# Designing a minibinder against a lysozyme inhibitor domain protein

The starting design is a 90-residue minibinder that lies across a patch of strands and loops on its target, a C-type lysozyme inhibitor domain-containing protein from Alphaproteobacteria.

Target sequence: MSGFAAVALMLGLGLPAAANAEGARIVFDCTGADGTITRFVVAPVETDATGKGPIRVIFSGKTYDGVAASNRGPFQFGTEAEHFALLIEGEADGGGLKAQLHHATATASTLTPFTCETDI

Starting design: MEEKYEKISEKFDELNAYMFENGLGYAEPFNPGWPSNTAYIFVKDLEDLDEKIQEKIDEIIKLLKENGIEGELDFISTESKKRKKIKIEN

A model of the two together, with the target as the first chain:
């Protein structure tokens, strides 16, 4: 792919209508212990005024079905074989949000700490 | 969702609301069959559990048993990383 064609196509591309049509989304950019930034995009599907209800979460290049308990989480998502929950614990001392990612499978359950920035 | 699952889900939501409002932790939403009826409850300290949390958990366990719903409640301490599981069997 040539650089000119790639640049022109990228400039002309809009966001998918489904991502924008499902209401206000919440983007979390979460920094782990190794400094790697992981993005979670939480898109409401049919949530109430407190943010409770069905959601979709974009994480690691995949879109998962999920459920939110509120606008502040927990945000539960994944597949039948692989459970994730993004847990917002509060404000961090240096700014941002203290968070943990709960990851569970049939054989393991782990919590990974993050400090997250959000566009809300 | 069947009405029995709705009632249980409402109790989990009540538990989470109480825990969140009081800084005591979180209860994840209850989703029947996901994964295999496991529900996750995160508390700061398993050995100093708030009495109202215990009351709500006892109500949830009673509802699960009365409705013949098998599964697990998986309690996780955010401070100590200790875990406790309550298995619901018929």
């Amino acid at each position: 792919m040539s650089g000119f064609a790639a640049v022109a196509l990228m400039l002309g591309l809009g966001l998918p209508a489904a991502a924008n049509a499902e209401g206000a989304r919440i983007v979390f950019d979460c920094t782990g212990a190794d400094g790697t930034i992981t993005r979670f995009v939480v898109a409401p599907v049919e949530t109430d005024a407190t943010g409770k209800g069905p959601i979709r979460v974009i994480f690691s290049g995949k879109t998962y079905d999920g459920v939110a308990a509120s606008n502040r989480g927990p945000f539960q998502f994944g597949t039948e074989a692989e459970h994730f929950a993004l847990l917002i614990e509060g404000e961090a001392d240096g700014g941002g949000l203290k968070a943990q990612l709960h990851h569970a499978t049939a054989t393991a359950s782990t919590l990974t700490p993050f400090t997250c920035e959000t566009d809300i | 969702m069947e009405e029995k699952y709705e009632k249980i889900s409402e109790k989990f939501d009540e538990l989470n609301a109480y825990m969140f409002e009081n800084g005591l932790g979180y209860a994840e939403p209850f989703n029947p069959g996901w994964p295999s009826n496991t529900a996750y409850i995160f508390v700061k300290d398993l050995e100093d559990l708030d009495e109202k949390i215990q009351e709500k958990i006892d109500e949830i366990i009673k509802l699960l048993k009365e409705n013949g719903i098998e599964g697990e409640l998986d309690f996780i301490s955010t401070e100590s990383k200790k875990r406790k599981k309550i298995k619901i069997e018929n």

One binder loop sets E28, P29, N31 and W34 around target Q76. From the binder's strands, Y26 meets target E89, Y40 and F42 lean on target H102, and R83 reaches target S109. On the first helix, binder D13 forms a salt bridge with target K52.

Nothing here is measured: the structures are computed, and every effect on binding is a judgement drawn from how a predictive model rates the interface. Each design is made from and compared with the template, the best design so far. Replacements are always in the binder and carry forward only where stated.

## Design 1

What follows from K to R at position 84? The lysine, on strand 4, has no lasting contact with the target.

The replacement is predicted to be damaging, and the binder can no longer be placed with confidence. Both residues are positive, and the contacts offer no explanation.

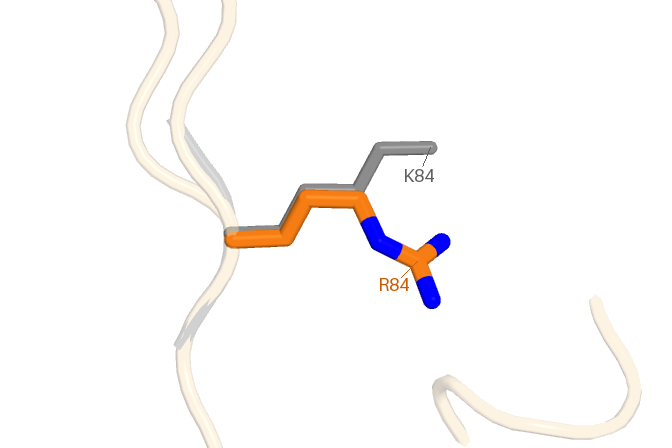
K to R at position 84, laid onto the template's pose, in the scheme of gray for old, orange for new and blue for target residues, none of which is near enough to draw here. Dashes in these pictures mark polar contacts in a single prediction; the discussion ignores those that don't recur across predictions.

## Design 2

How does Y to I at position 26 fare? The tyrosine, on strand 1, rests against target E89.

This is predicted to improve binding, and the design becomes the template. Isoleucine still touches target E89 and adds P74 and L87, while binder N16 gains contact with P74 and binder E28 with L87. A smaller side chain probably lets the binder settle closer to this nonpolar patch.

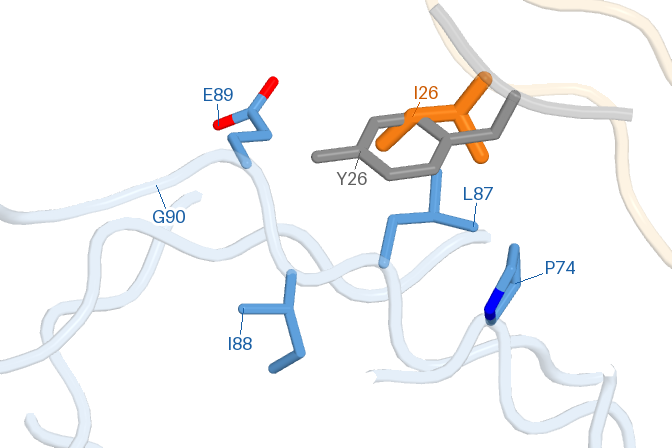
Y to I at position 26, with target P74, L87, I88, E89 and G90.

## Design 3

What happens with W to L at position 34 and Y to H at position 40? The loop tryptophan spreads over target Q76 to E80, plus E82 and H83. The tyrosine, on strand 2, touches target H83, H102 and A104.

The pair is predicted to weaken binding greatly, leaving no reliable placement. Leucine probably cannot cover the surface that tryptophan's broad rings do, though the histidine may share the blame.

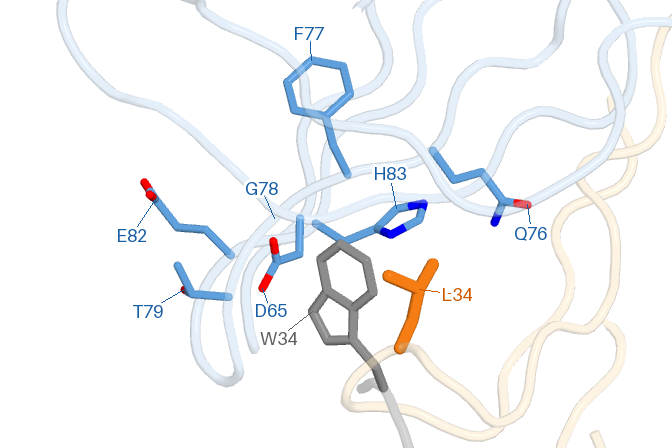
W to L at position 34, with target residues including Q76, F77, G78 and H83.

## Design 4

What comes of P to R at position 35 and Y to T at position 40? The loop proline only grazes target E80, while the tyrosine lies against target H83, H102 and A104.

Together they are predicted to boost binding substantially, giving a new template. Arginine lies along target H83 and hydrogen-bonds to it, and threonine keeps only the H102 contact. Binder F20 now reaches target R72 and G90, though some close contacts made by binder D13, N16 and P29 lapse. The smaller threonine may clear room for arginine at H83, but neither replacement is tested alone here.

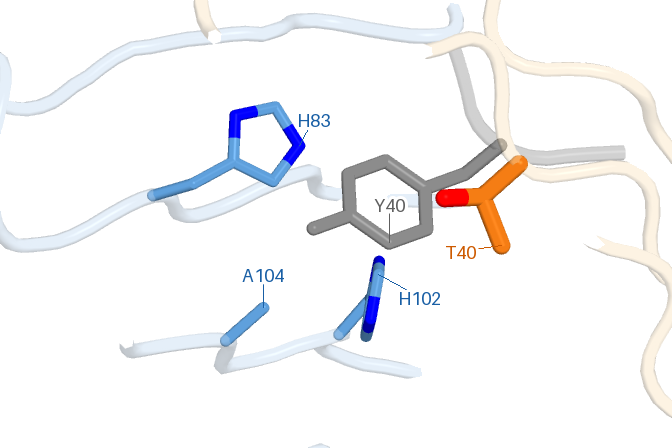
Y to T at position 40, with target H83, H102 and A104.

## Design 5

What is the effect of I to Q at position 26 with R to I at position 83? The isoleucine touches target P74, L87 and E89. The arginine, on strand 4, skims target S109.

The combination is predicted to be advantageous and becomes the template. Glutamine stays against target P74 and hydrogen-bonds to the backbone of I88, while binder I83 remains marginal. Binder N16 gains a hydrogen bond to the backbone of target G73, and binder E28 loses one to target H83. The new bonds to the target's backbone plausibly help, although position 83 may contribute.

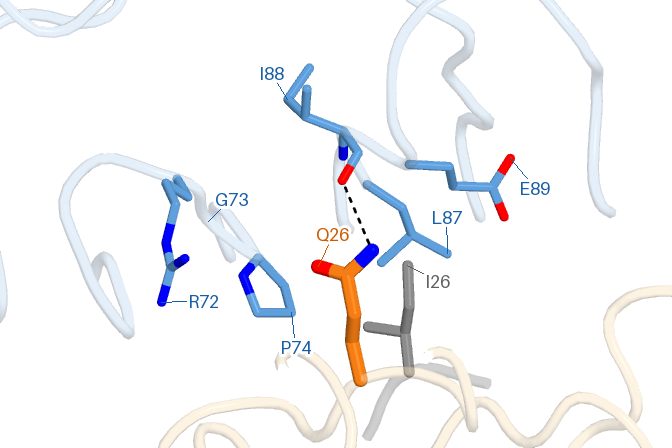
I to Q at position 26, with target residues including G73, P74, L87, I88 and E89.

## Design 6

How does the interface respond to P to A at position 29? This loop proline touches target V67, A69 and Q76, and its backbone hydrogen-bonds to Q76.

The replacement is predicted to be tolerated, with binding about unchanged, so the template stays. Alanine keeps the A69 contact and the backbone bond. Binder N31 loses its bond to target Q76, while binder E28 regains one to target H83. The proline ring itself seems dispensable.

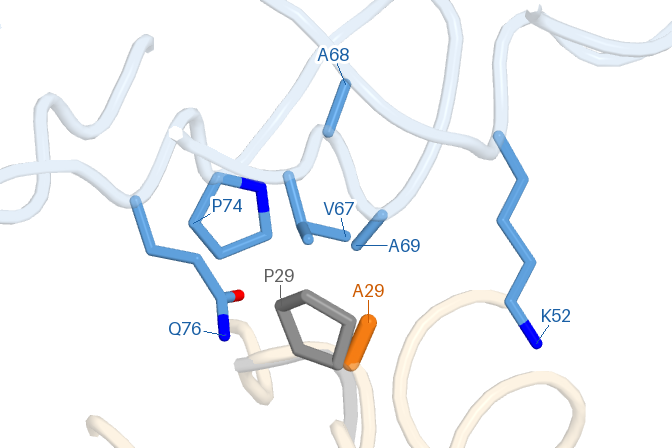
P to A at position 29, with target residues including V67, A69 and Q76.

## Design 7

Where do N to H at position 16 and R to P at position 35 lead? The asparagine, on helix 1, hydrogen-bonds to the backbone of target G73. The arginine lies along target H83 and bonds to it.

These replacements are expected to hurt. Histidine rests on target P74 instead, proline only brushes target E80 and H83, and binder F20 leaves target R72. Each replacement removes a hydrogen bond, so either could be responsible.

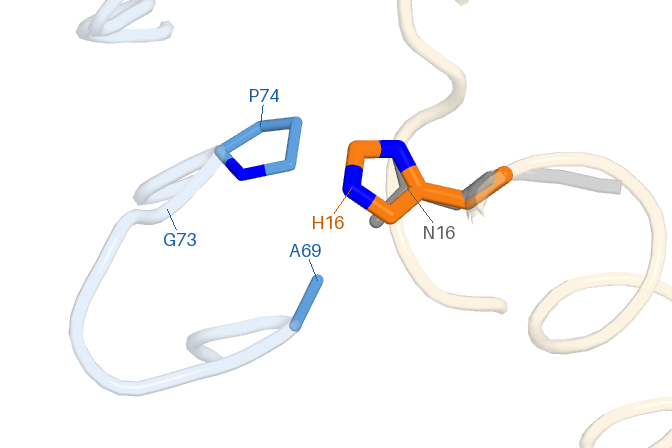
N to H at position 16, with target A69, G73 and P74.

## Design 8

What results from T to Y at position 40 and I to T at position 53? The threonine lightly touches target H102. The isoleucine, on helix 2, makes no regular contact with the target.

The pair is predicted to impair binding severely. Tyrosine reaches target H83 and H102, but binder N16 and F20 lose their hold on target G73 and R72. The ring may shift the binder, or the polar threonine at 53, still away from the target, may unsettle the fold.

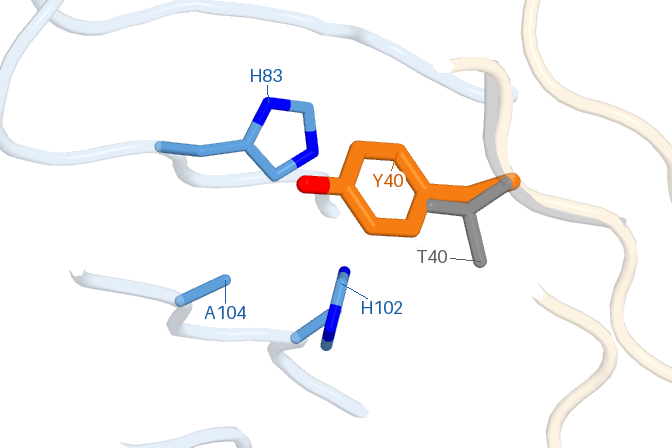
T to Y at position 40, with target H83, H102 and A104.

## Design 9

And T to Y at position 40 with K to R at position 84? The threonine sits at the fringe of target H102, and the lysine is clear of the target.

Binding is predicted to diminish. Tyrosine again meets target H83 and H102, binder R35 loses its bond to H83, and binder N16 loses its bond to target G73. Tyrosine may compete with R35 for the same histidine. However, R84, which makes no lasting contact, is unfavorable on its own in design 1 and could account for the result.

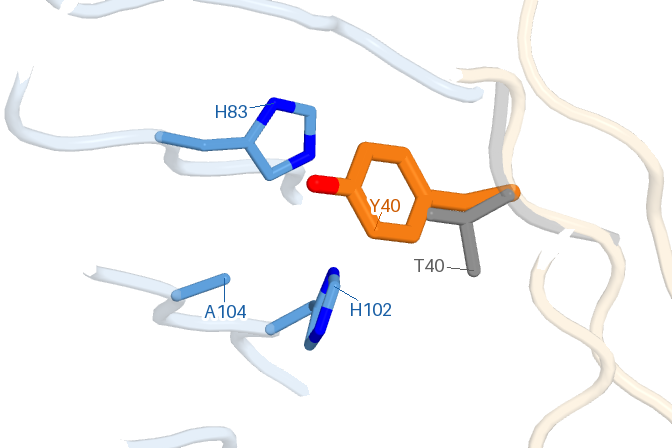
T to Y at position 40, beside target H83, H102 and A104.

## Design 10

What do F to H at position 20 and Q to R at position 26 do? The phenylalanine, on helix 1, leans on target R72. The glutamine touches target P74 and bonds to the backbone of I88.

They are predicted to be highly damaging, and no dependable binding position emerges. Histidine offers R72 a smaller, more polar ring, and the new arginine may be too long for its site or repelled by R72. These possibilities cannot be separated.

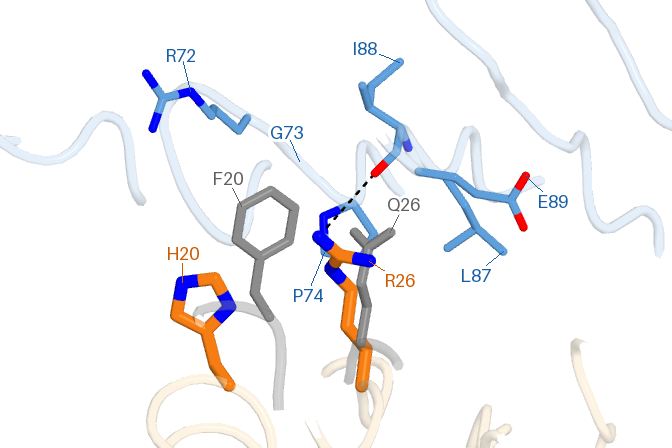
Q to R at position 26 and F to H at position 20, with target residues including R72, P74, I88 and E89.

## Design 11

How do F to Q at position 42 and I to K at position 83 play out? The phenylalanine, on strand 2, nestles among target A85, L87, H102 and L111. The isoleucine hardly reaches target S109.

The design is predicted to weaken binding sharply, and its placement becomes uncertain. A polar amide on this largely hydrophobic patch is the likelier cause, since earlier templates carry a positive residue at 83.

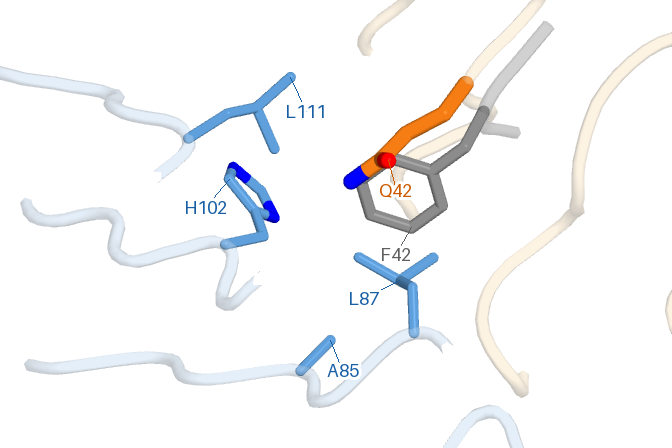
F to Q at position 42, with target A85, L87, H102 and L111.

## Design 12

What about D to E at position 13 and F to S at position 42? The aspartate, on helix 1, forms a salt bridge with target K52. The phenylalanine covers target A85, L87, H102 and L111.

This pair is expected to hurt a great deal, and the model cannot settle on a bound arrangement. Glutamate preserves the charge, whereas serine removes a large nonpolar surface. That points to position 42, without isolating it.

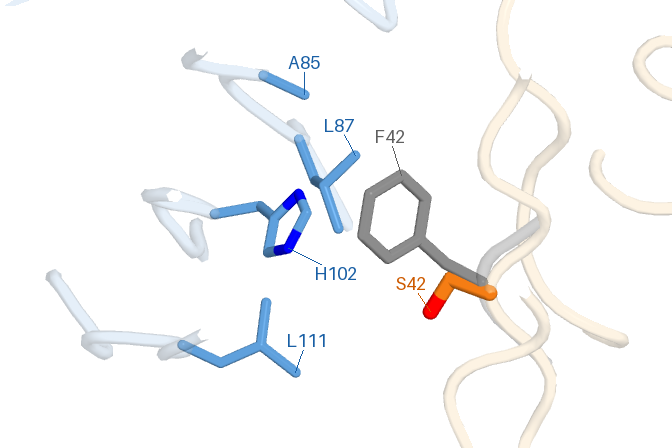
F to S at position 42, laid onto the template's pose, with target A85, L87, H102 and L111.

## Design 13

What follows from P to S at position 29 and R to A at position 35? The proline contacts target V67, A69 and Q76, and the arginine holds target H83.

Binding is predicted to diminish markedly. Serine retains only the backbone bond to target Q76, and alanine trades H83 for a backbone bond with target E80. Binder S9, N16 and N31 also lose hydrogen bonds. Since alanine is tolerated at 29, losing the arginine is a likely cause, though serine's polarity may add to it.

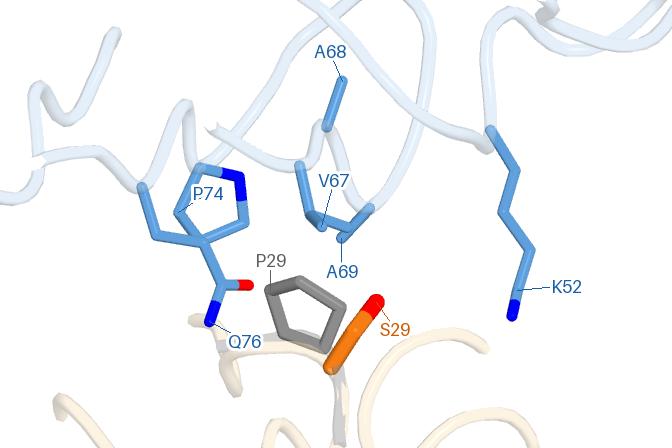
P to S at position 29, with target residues including V67, A69 and Q76.

## Design 14

How do R to K at position 35 and T to D at position 78 fare? The arginine hydrogen-bonds to target H83. The threonine, in a loop, has glancing contact with target E89, Q100 and L111.

The pair is predicted to impair binding heavily. Lysine touches H83 without the hydrogen bond, and aspartate brings a negative charge close to target E89. Both the missing bond and the repulsion may count.

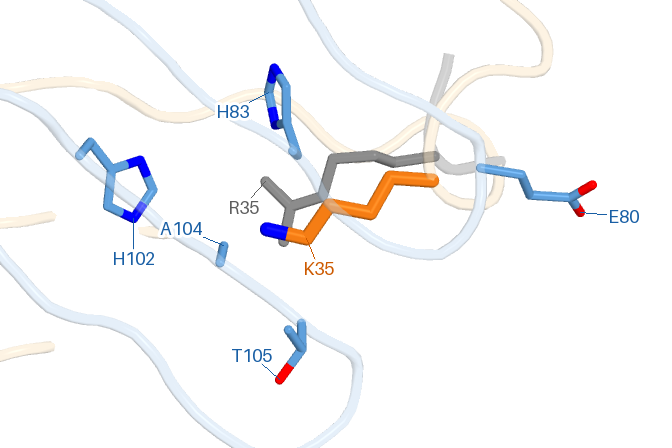
R to K at position 35, with target residues including E80, H83 and H102.

## Design 15

What happens with S to W at position 9? The serine, on helix 1, hydrogen-bonds to target K52.

This replacement alone is predicted to be very damaging, with no trustworthy placement of the binder. Tryptophan lacks the hydroxyl and is probably too bulky for the space beside K52.

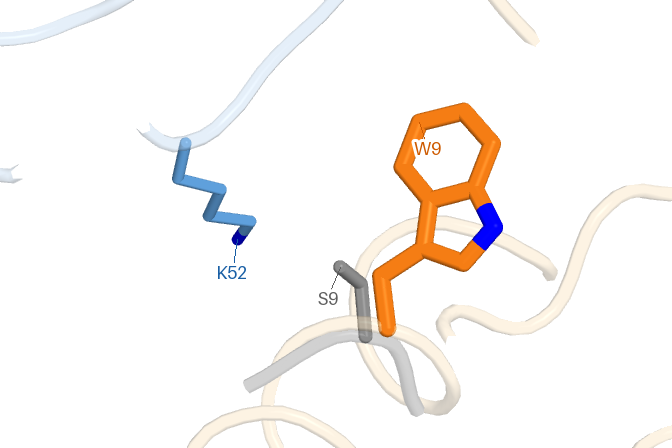
S to W at position 9, with target K52.

## Design 16

What comes of W to M at position 34 and S to V at position 77? The tryptophan lies over target Q76, F77, G78 and H83. The serine, on strand 3, just reaches target L111.

Together they are predicted to weaken binding. Methionine keeps only target G78, valine has no lasting contact, and binder N16 and R35 lose their hydrogen bonds. As with leucine, a narrower side chain seems a poor substitute for tryptophan, though valine's share is unknown.

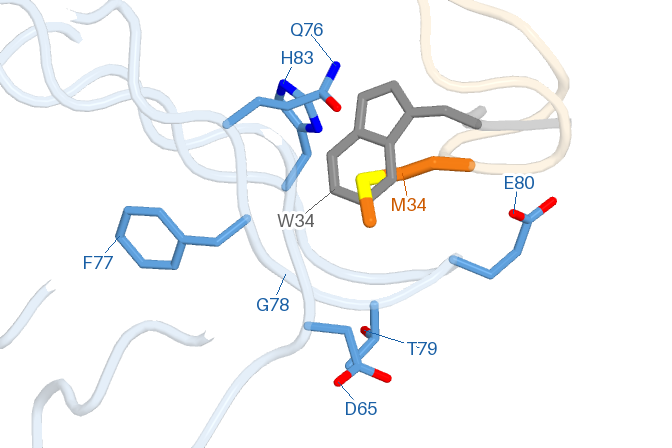
W to M at position 34, with target residues including Q76, F77, G78 and H83.

## Design 17

What is the effect of N to Q at position 31? This loop asparagine touches target V67 and hydrogen-bonds to Q76.

The replacement is predicted to impair binding strongly. Glutamine keeps the Q76 bond but leaves V67, and binder S9, N16 and R35 lose their bonds to target K52, G73 and H83. The extra methylene may push the binder out of register.

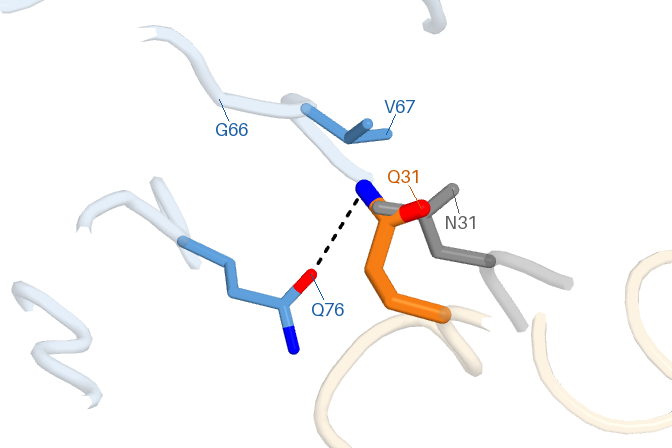
N to Q at position 31, with target G66, V67 and Q76.

## Design 18

How does R to Q at position 35 turn out? The arginine rests against target H83 and hydrogen-bonds to it.

The change is expected to hurt. Glutamine bonds instead to the backbone of target T79 and E80, and binder E28 gains bonds to target Q76 and H83. These apparently do not make up for arginine's hold on H83, and with no other replacement present, the predicted loss traces to position 35.

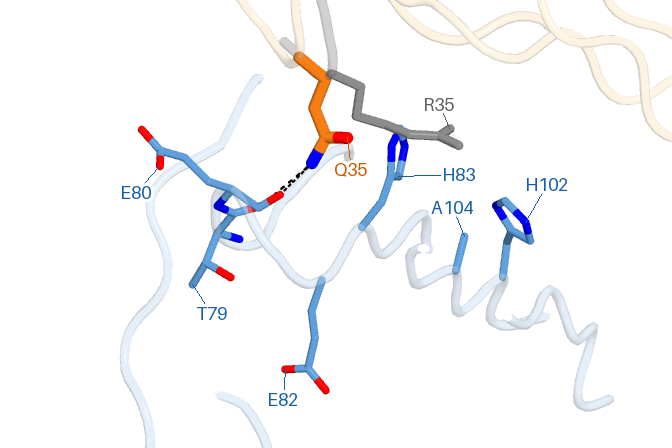
R to Q at position 35, with target residues including T79, E80 and H83.

## What this target wants

Design 5 is the best overall, carrying Q26, R35, T40 and I83. Its interface is modelled with confidence, and it is predicted to improve binding greatly over the start.

Final design: MEEKYEKISEKFDELNAYMFENGLGQAEPFNPGWRSNTATIFVKDLEDLDEKIQEKIDEIIKLLKENGIEGELDFISTESKKIKKIKIEN

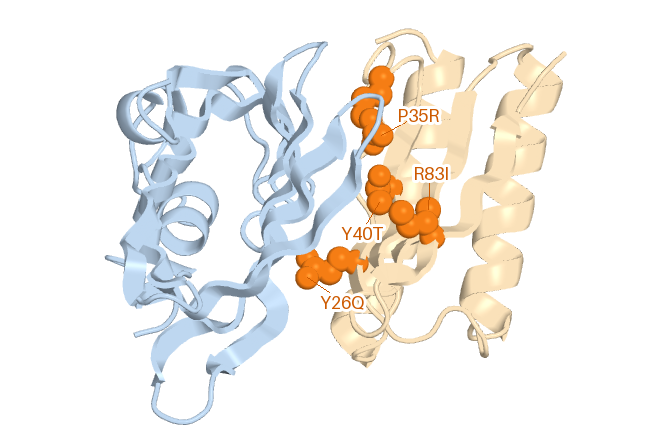
The final complex, with the target pale blue, the binder pale orange and the side chains that differ from the start as orange spheres.

The predictions favor two aromatic anchors on the binder: F42 among target A85, L87, H102 and L111, and W34 across target Q76 to G78 and H83. Both are replaced only in pairs, but every such design is predicted to be damaging. They also favor arginine at 35 against target H83, alongside a small threonine at 40. At 26, isoleucine is preferred to tyrosine, and glutamine, bonded to the backbone of target I88, does better still in company with binder I83.

Along the first helix, the favored arrangement sets binder S9 and D13 against target K52, binder N16 against the backbone of target G73, and binder F20 against target R72. In the loop, position 31 prefers the short asparagine, while 29 accepts proline or alanine.

The predictions argue against bulk at binder position 9, extra length at 31 and glutamine at 35. Less directly, they disfavor polar residues at 42, narrower ones at 34, tyrosine beside binder R35 and a negative charge near target E89.